Engineer: How does a nanobody grip a surface where acidic side chains, an arginine and several aromatic rings lie close together? That is the problem at this site on CorA, a magnesium and cobalt transport protein from an unclassified Paenibacillus.

Target sequence: MSELSPKERLYWLMELLIRKEIETSKFCDEFYQTYEHDLNEDLSDIEKTLFMEISHKGSRFSEFHEDHLQYPGVYVTDLDIRSLVLDSWTKLKGR

Starting nanobody: QVQLQESGGGLVQAGGSLRLSCAASGNSISFRYMGWYRQAPGKEREFVAGIDIDGITIYADSVKGRFTISRDNAKNTVYLQMNSLKPEDTAVYYCAVGYRMTSRPDGGGLYWGQGTQVTVSS

Folding the sequences together gives this model.
Amino acid sequence: MSELSPKERLYWLMELLIRKEIETSKFCDEFYQTYEHDLNEDLSDIEKTLFMEISHKGSRFSEFHEDHLQYPGVYVTDLDIRSLVLDSWTKLKGR
Amino acid sequence: QVQLQESGGGLVQAGGSLRLSCAASGNSISFRYMGWYRQAPGKEREFVAGIDIDGITIYADSVKGRFTISRDNAKNTVYLQMNSLKPEDTAVYYCAVGYRMTSRPDGGGLYWGQGTQVTVSS
Repeated sequence: MSELSPKERLYWLMELLIRKEIETSKFCDEFYQTYEHDLNEDLSDIEKTLFMEISHKGSRFSEFHEDHLQYPGVYVTDLDIRSLVLDSWTKLKGR
Repeated sequence: QVQLQESGGGLVQAGGSLRLSCAASGNSISFRYMGWYRQAPGKEREFVAGIDIDGITIYADSVKGRFTISRDNAKNTVYLQMNSLKPEDTAVYYCAVGYRMTSRPDGGGLYWGQGTQVTVSS
């Protein structure tokens, strides 16, 4: 069984999130690890933009309701992450 | 391997100022989150201030208006400017770095420095 390349793993993680087969917090952490630490291959301009945005927003994801109350406007929600990933998937797989 | 080096602690009179610095080294990768936490003797470690790579900040209520967090991304360094210091600010100050922005010292995902002592005399 061949392993996924880092780029293939980024797409796979997005697919898992869309299919609700991975928790959002775990998606954010694993996407970050793959994008920031493992990735060393060329990306298209749209891939660079979208993957960076996903990793960026994921760093401000919190599953804790009290974070959103105490620091309004700072944290992003589960819906924010899921919407971003779905929109990005559509752009990456479309033309 | 991430290594954190805090500096700038010391003894200062109430009303005074200190500037703490923490440089991250090891893997050359910029951390998306950097933060400051503190622990007074006999107390739990508590959040002071945090900053993400884009400059978004969060502060504990007890330090708002007196402390300012900033970072230099090119140097992988986070700073804490501490003004109008009070005796209750006396603590060991720890820097921490990681991926996710958090006020929780026990939540995981943070790399910690060894700490620098700040003592504010009356």

Analyst: All structures and binding outcomes here are computed, not measured. Numbering runs sequentially along each chain, and edited residues always belong to the binder. Each trial builds on the best design so far, called the reference.

Engineer: What comes of glycine in place of Asp54 in CDR2, with tryptophan in place of Arg100 and lysine in place of Arg104 in CDR3?

Analyst: Predicted binding is much weaker. Arg100 forms salt bridges with target Asp29 and Glu63, whereas tryptophan offers only packing. Lysine keeps the bridge to target Glu66 but misses Asp67. Lost charge pairing is a likely cause, since position 54 hardly meets the target either way.

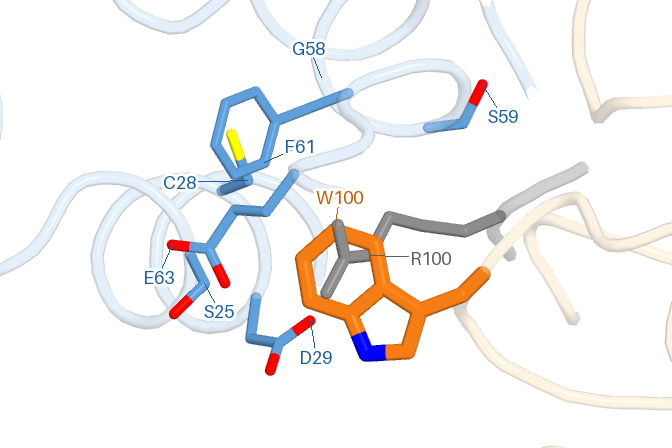
Tryptophan in place of Arg100 near target Asp29, Phe61 and Glu63, with the old side chain gray, the new orange and the target blue. In every panel, a dashed line is a polar contact in that particular model; only those that persist from model to model count as bonds in the text.

Engineer: And leucine in place of Ile29 in CDR1, with valine in place of Thr57 and tyrosine in place of Ile58 in CDR2?

Analyst: The calculation strongly disfavors them. Originally Ile29 rests on target His37, and Ile58 on target Tyr71 and Val74. The variant has no reliable modelled placement, so its contacts cannot explain why.

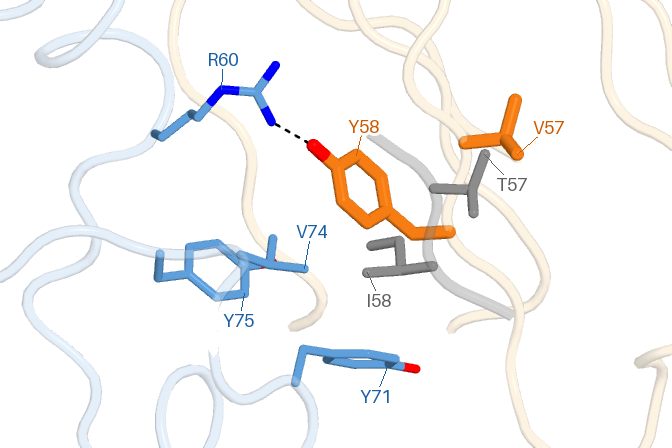
Tyrosine in place of Ile58 and valine in place of Thr57, near target Tyr71 and Val74.

Engineer: What about arginine in place of Ile29 and phenylalanine in place of Ile58?

Analyst: That pair comes out far behind in the prediction. Both keep their partners, and arginine adds a hydrogen bond to the backbone of target Glu36. However, binder Arg32 now lies near target Arg60, and Arg104 loses its bridge to target Asp67, suggesting a poorer charge match.

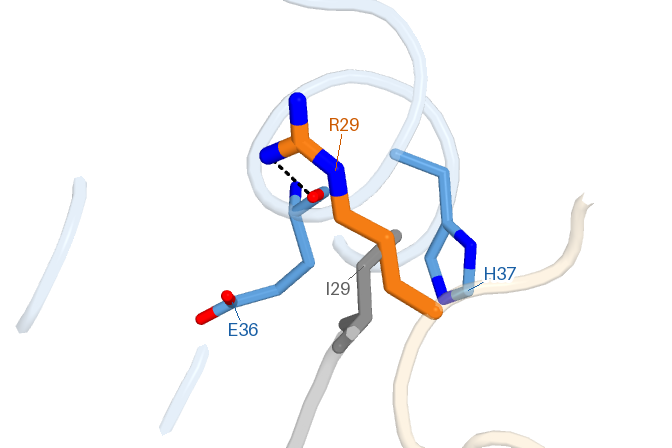
Arginine in place of Ile29, near target Glu36 and His37.

Engineer: Serine in place of Ile29, with tryptophan in place of both Tyr99 and Met101 in CDR3?

Analyst: These are predicted to be very harmful. Serine loses target His37. Trp99 still packs but lacks tyrosine's hydrogen bonds to the target backbone, and Trp101 loses a backbone hydrogen bond to target Tyr75. The larger rings may keep the loop from seating properly.

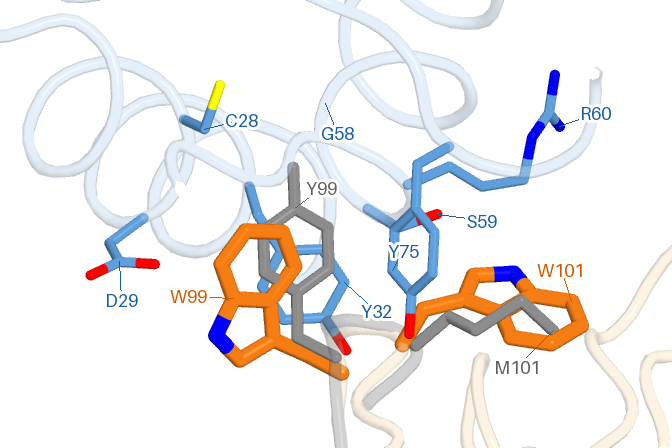
Tryptophan in place of Tyr99 and Met101, near target Tyr32, Ser59 and Tyr75.

Engineer: How about arginine in place of Ile53 in CDR2 and isoleucine in place of Met101?

Analyst: They are predicted to be harmless, with no clear gain, so the reference stays. Ile53 has no stable partner, while arginine bonds to target Tyr32 and Glu36. Ile101 preserves methionine's backbone hydrogen bonds and adds packing against target Arg60 and Val74. Extra contacts need not mean stronger predicted binding.

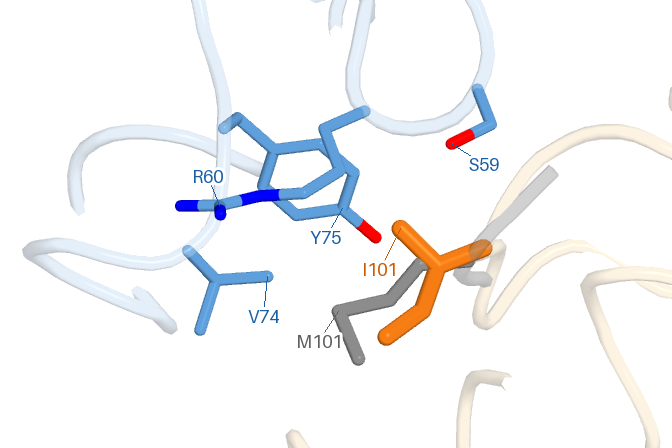
Isoleucine in place of Met101, near target Ser59, Arg60, Val74 and Tyr75.

Engineer: Proline in place of Arg32 in CDR1 and leucine in place of Asp52 in CDR2?

Analyst: This trial comes out ahead in the prediction and becomes the reference. Proline retains packing against target Tyr32 and Ser59 without arginine's hydrogen bond. Leucine lies against target Arg60, replacing a salt bridge. Proline may steady the loop while leucine suits the hydrocarbon stretch of that arginine, but their contributions cannot be separated.

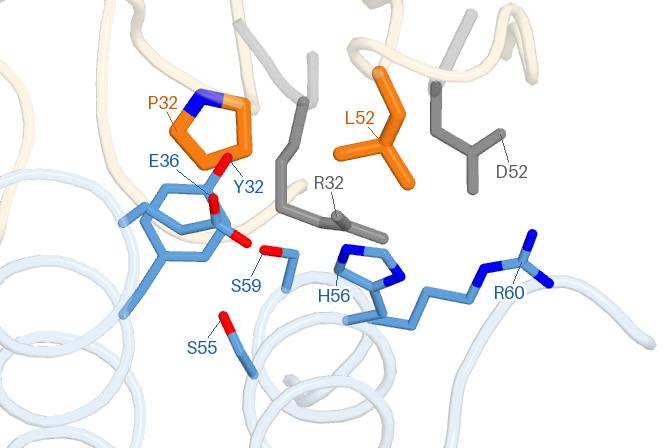
Proline in place of Arg32 and leucine in place of Asp52, near target Tyr32, Ser59 and Arg60.

Engineer: Within CDR3, what of asparagine in place of Tyr99, leucine in place of Met101 and aspartate in place of Gly107?

Analyst: Predicted binding is far weaker. In this reference, Tyr99 covers target Asp29, Tyr32, Gln33 and His37; asparagine packs only against Tyr32. Leucine keeps methionine's contacts and aspartate finds no lasting partner, so the missing ring is a plausible cause.

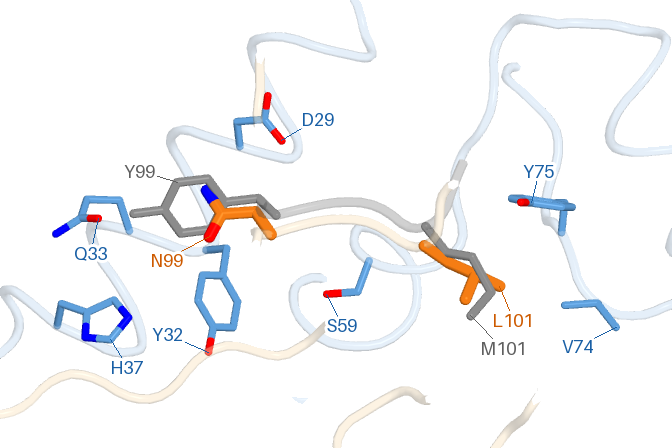
Leucine in place of Met101 and asparagine in place of Tyr99, near target Tyr32, Ser59 and Tyr75.

Engineer: Leucine in place of Ile53 and arginine in place of Ile56 in CDR2, plus glycine in place of Ser103 in CDR3?

Analyst: The calculation disfavors them. Position 53 stays peripheral. Where Ile56 offers target Arg60 a nonpolar surface, arginine brings a potentially repulsive charge. Glycine also gives up serine's hydrogen bonds to target Asp67.

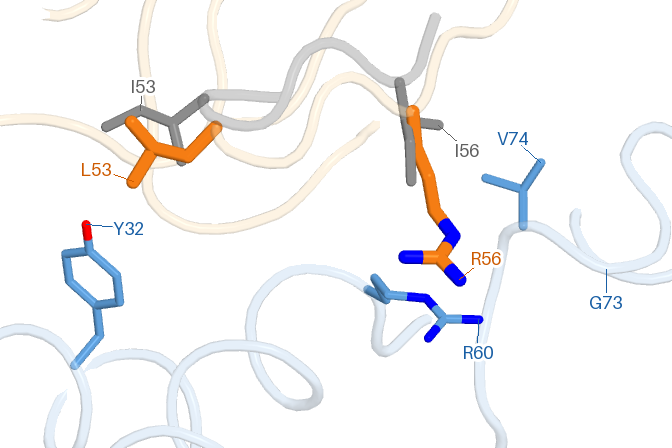
Arginine in place of Ile56 and leucine in place of Ile53, near target Tyr32, Arg60 and Val74.

Engineer: What happens with alanine in place of Pro32 and leucine in place of Ile56?

Analyst: The design falls far behind in the prediction. Leucine still meets target Arg60, but alanine only grazes target Tyr32 and loses Ser59. A methyl group may be too small to cover proline's patch, though neither edit is isolated.

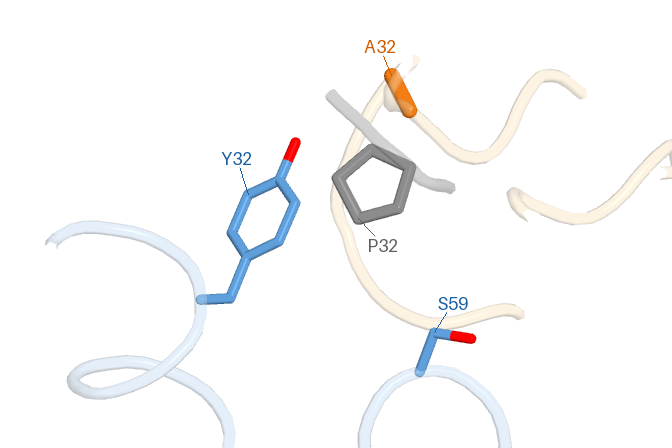
Alanine in place of Pro32, near target Tyr32 and Ser59.

Engineer: Glycine in place of Ser103 and lysine in place of Gly109, both in CDR3?

Analyst: Predicted binding is weaker. Binder positions 102 and 103 both lose hydrogen bonds to target Asp67, and the new lysine merely brushes target Asp29. Glycine may loosen the loop while supplying no packing in return.

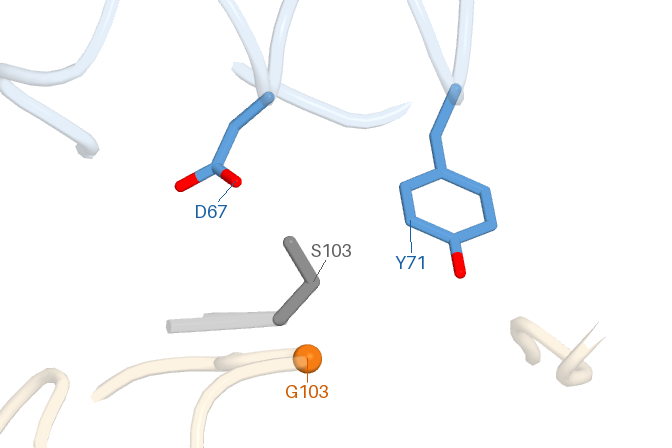
Glycine in place of Ser103, near target Asp67 and Tyr71.

Engineer: And tyrosine in place of Asp54 with phenylalanine in place of Tyr99?

Analyst: Together they are predicted to be harmful. Tyr54 gains a hydrogen bond to target His56, but Phe99 loses target His37 and the backbone bond to Ser59. Binder Met101 also loses its bond to target Tyr75. The Tyr99 hydroxyl may help position CDR3.

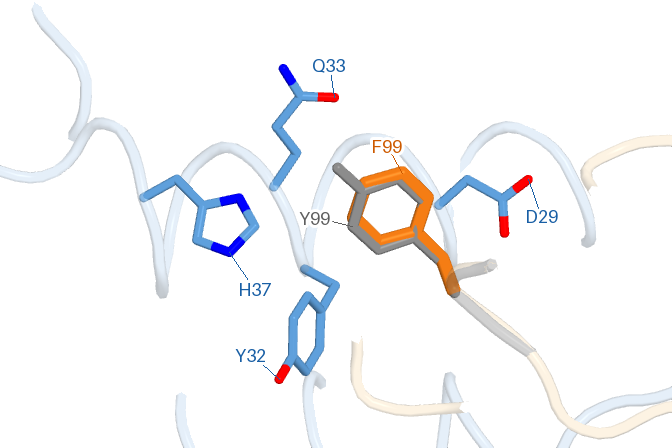
Phenylalanine in place of Tyr99, near target Asp29, Tyr32, Gln33 and His37.

Engineer: Glutamate in place of Tyr59 in CDR2 and tryptophan in place of Met101?

Analyst: These are strongly disfavored by the calculation. Position 59 loses its backbone hydrogen bond to target Tyr71, and position 101 its bond to target Tyr75. Both Trp101 variants lack that bond, which suggests the ring is too bulky.

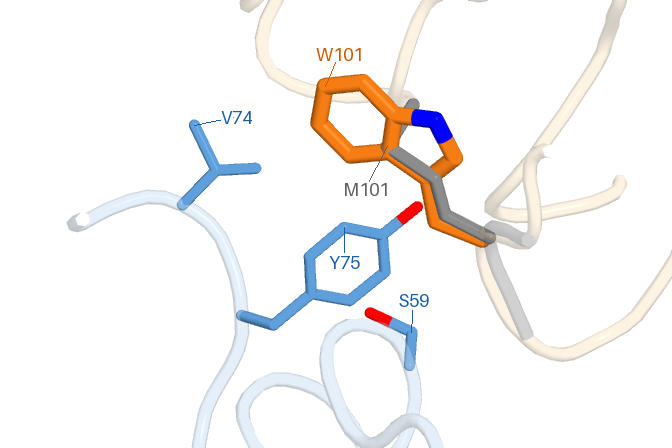
Tryptophan in place of Met101, near target Ser59, Val74 and Tyr75.

Engineer: What of methionine in place of Pro32, with tyrosine in place of Arg100 and leucine in place of Thr102 in CDR3?

Analyst: Predicted binding is much weaker, and no dependable arrangement emerges. The edits remove the charge that pairs with target Asp29 and Glu63 and the hydroxyl that bonds to target Asp67, but the cause remains uncertain.

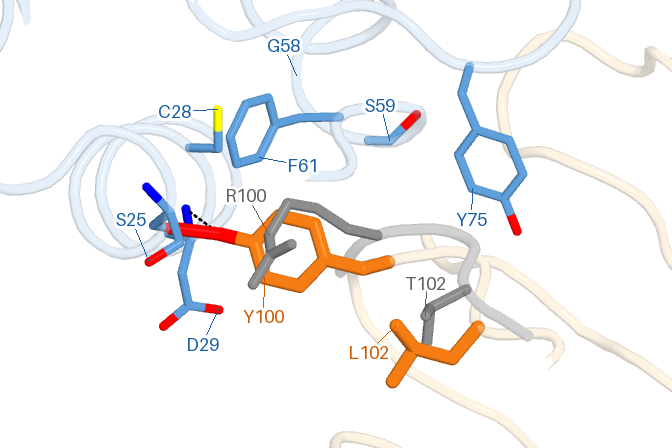
Tyrosine in place of Arg100 and leucine in place of Thr102, near target Asp29, Phe61 and Tyr75.

Engineer: Arginine in place of Thr102, tyrosine in place of Ser103 and methionine in place of Gly109?

Analyst: This set comes out far behind in the prediction. Tyr103 packs broadly and still bonds to target Asp67, but Arg102 loses threonine's bond there, and Met109 finds no stable partner. Binder Arg104 also leaves target Phe64, so the added bulk may displace the loop.

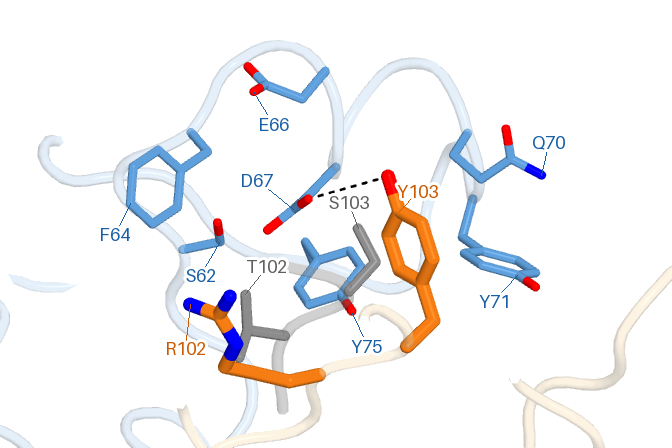
Tyrosine in place of Ser103 and arginine in place of Thr102, near target Phe64, Asp67 and Tyr71.

Engineer: How about glycine in place of Ser103 with tyrosine in place of Asp106, further along CDR3?

Analyst: The pair is predicted to be harmful. Tyrosine loses aspartate's faint contact with target Phe64, and positions 102 and 103 again release target Asp67. Every Gly103 variant trails, which casts suspicion on glycine without isolating it.

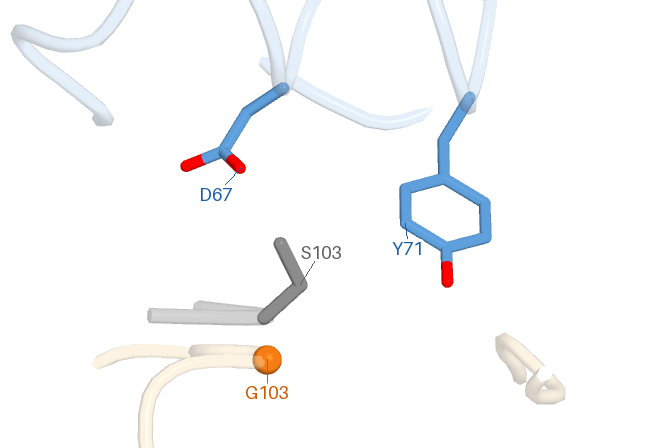
Glycine in place of Ser103, beside target Asp67 and Tyr71.

Engineer: Asparagine in place of Pro32 and tyrosine in place of Ile58?

Analyst: The calculation disfavors them heavily. Asparagine keeps target Ser59 but loses Tyr32, perhaps because a small amide suits that ring poorly. Tyr58 retains isoleucine's partners, yet its neighbor Tyr59 loses the backbone bond to target Tyr71.

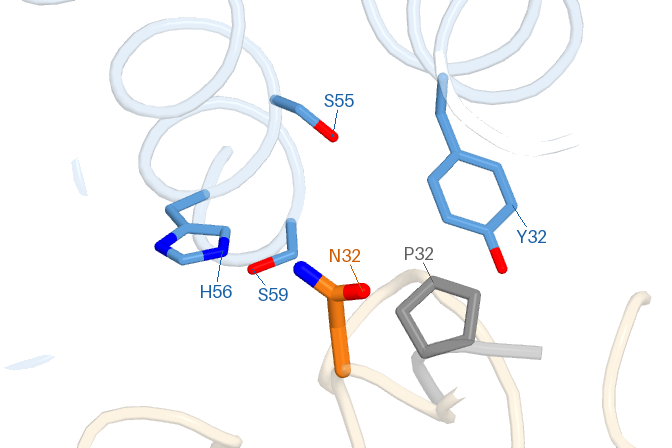
Asparagine in place of Pro32, near target Tyr32, His56 and Ser59.

Engineer: Leucine in place of Ile58, histidine in place of Tyr99 and isoleucine in place of Gly107?

Analyst: Predicted binding is far weaker. Leucine adds packing against target Tyr75, and isoleucine against target Phe64. Histidine bonds to target Asp29 but no longer covers Gln33 and His37, and binder Tyr59 again loses its backbone bond. Those losses may outweigh the gains.

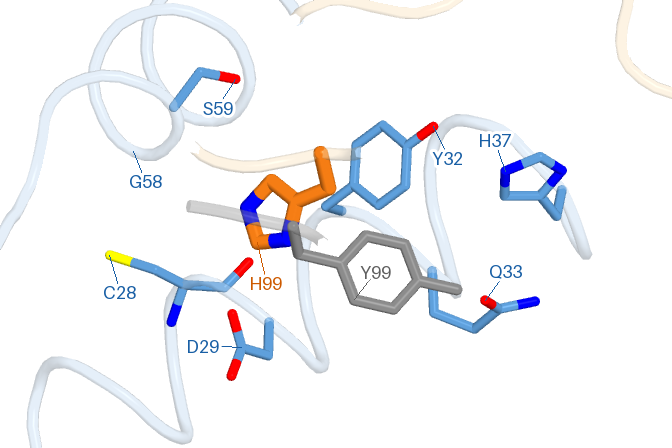
Histidine in place of Tyr99, near target Asp29, Tyr32, Gln33 and His37.

Engineer: What about isoleucine in place of Met101, proline in place of Ser103 and serine in place of Gly107?

Analyst: They are favored by the calculation, and all three enter the reference. Ile101 keeps its backbone bonds and adds target Val74. Proline exchanges serine's hydrogen bonds for packing against target Asp67 and Tyr71, while binder Arg104 regains its bridge to Asp67. Ser107 has no stable partner. Proline may stiffen the loop where glycine would loosen it, but the credit belongs to the combination.

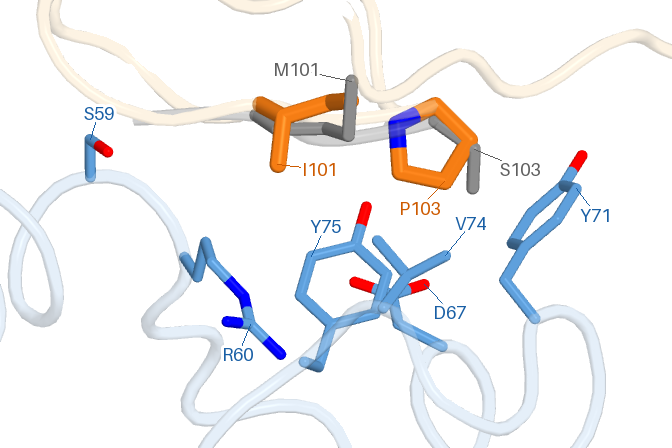
Isoleucine in place of Met101 and proline in place of Ser103, near target Asp67, Tyr71, Val74 and Tyr75.

Engineer: In CDR1, isoleucine in place of Ser30 and leucine in place of Pro32?

Analyst: Predicted binding is about the same, so the reference stands. Position 30 shifts its backbone hydrogen bond from target His37 to Tyr32 and packs against Glu36. Leucine keeps proline's partners and adds target His56, suggesting that nonpolar coverage here may matter more than rigidity.

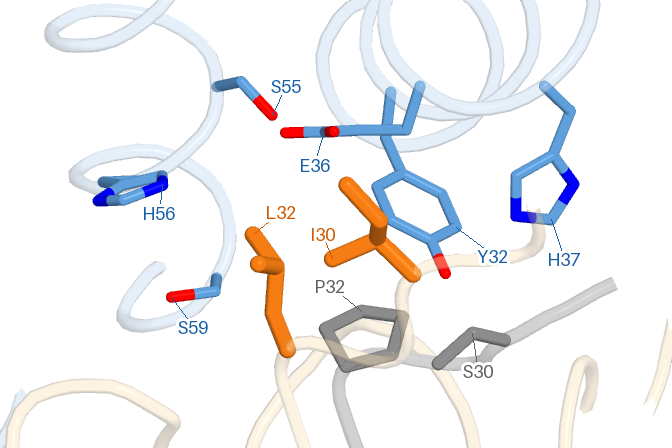
Leucine in place of Pro32 and isoleucine in place of Ser30, near target Tyr32, Glu36, His37 and Ser59.

Engineer: Which design is best overall?

Analyst: The one carrying Pro32, Leu52, Ile101, Pro103 and Ser107. It comes out far ahead of the start in the prediction, with a confidently modelled interface.

Final nanobody: QVQLQESGGGLVQAGGSLRLSCAASGNSISFPYMGWYRQAPGKEREFVAGILIDGITIYADSVKGRFTISRDNAKNTVYLQMNSLKPEDTAVYYCAVGYRITPRPDSGGLYWGQGTQVTVSS

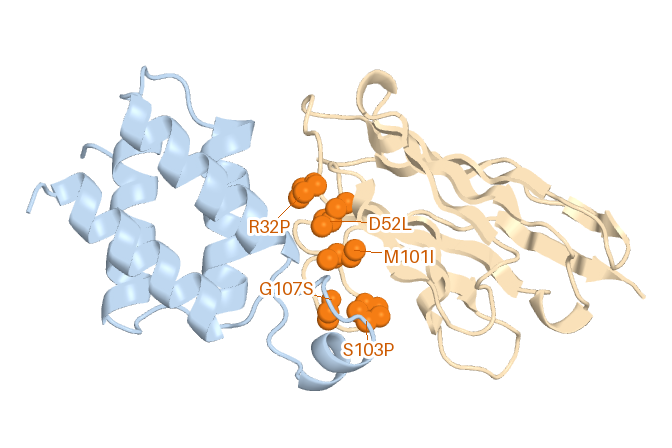
The final complex, with the target pale blue, the binder pale orange and side chains that differ from the start as orange spheres.

Engineer: So what does this target want from a binder?

Analyst: The predictions favor a CDR3 that pairs with the target's acids: Arg100 with Asp29 and Glu63, and Arg104 with Glu66 and Asp67. They favor tyrosine at 99 across the target helix bearing Tyr32, a medium-sized nonpolar residue at 101 whose backbone bonds to target Ser59 and Tyr75, and proline at 103 against target Asp67 and Tyr71.

Around that loop, they favor nonpolar packing: Ile29 on target His37, proline or leucine at 32 on target Tyr32 and Ser59, Leu52 and Ile56 along target Arg60, and Ile58 on target Tyr71 and Val74.

Because the edits come in groups, the cautions are inferences. The predictions argue against removing the CDR3 arginines, replacing Tyr99 or Ile58, and bringing positive charge near target Arg60, as well as against alanine or asparagine at 32, tryptophan at 101 and glycine at 103.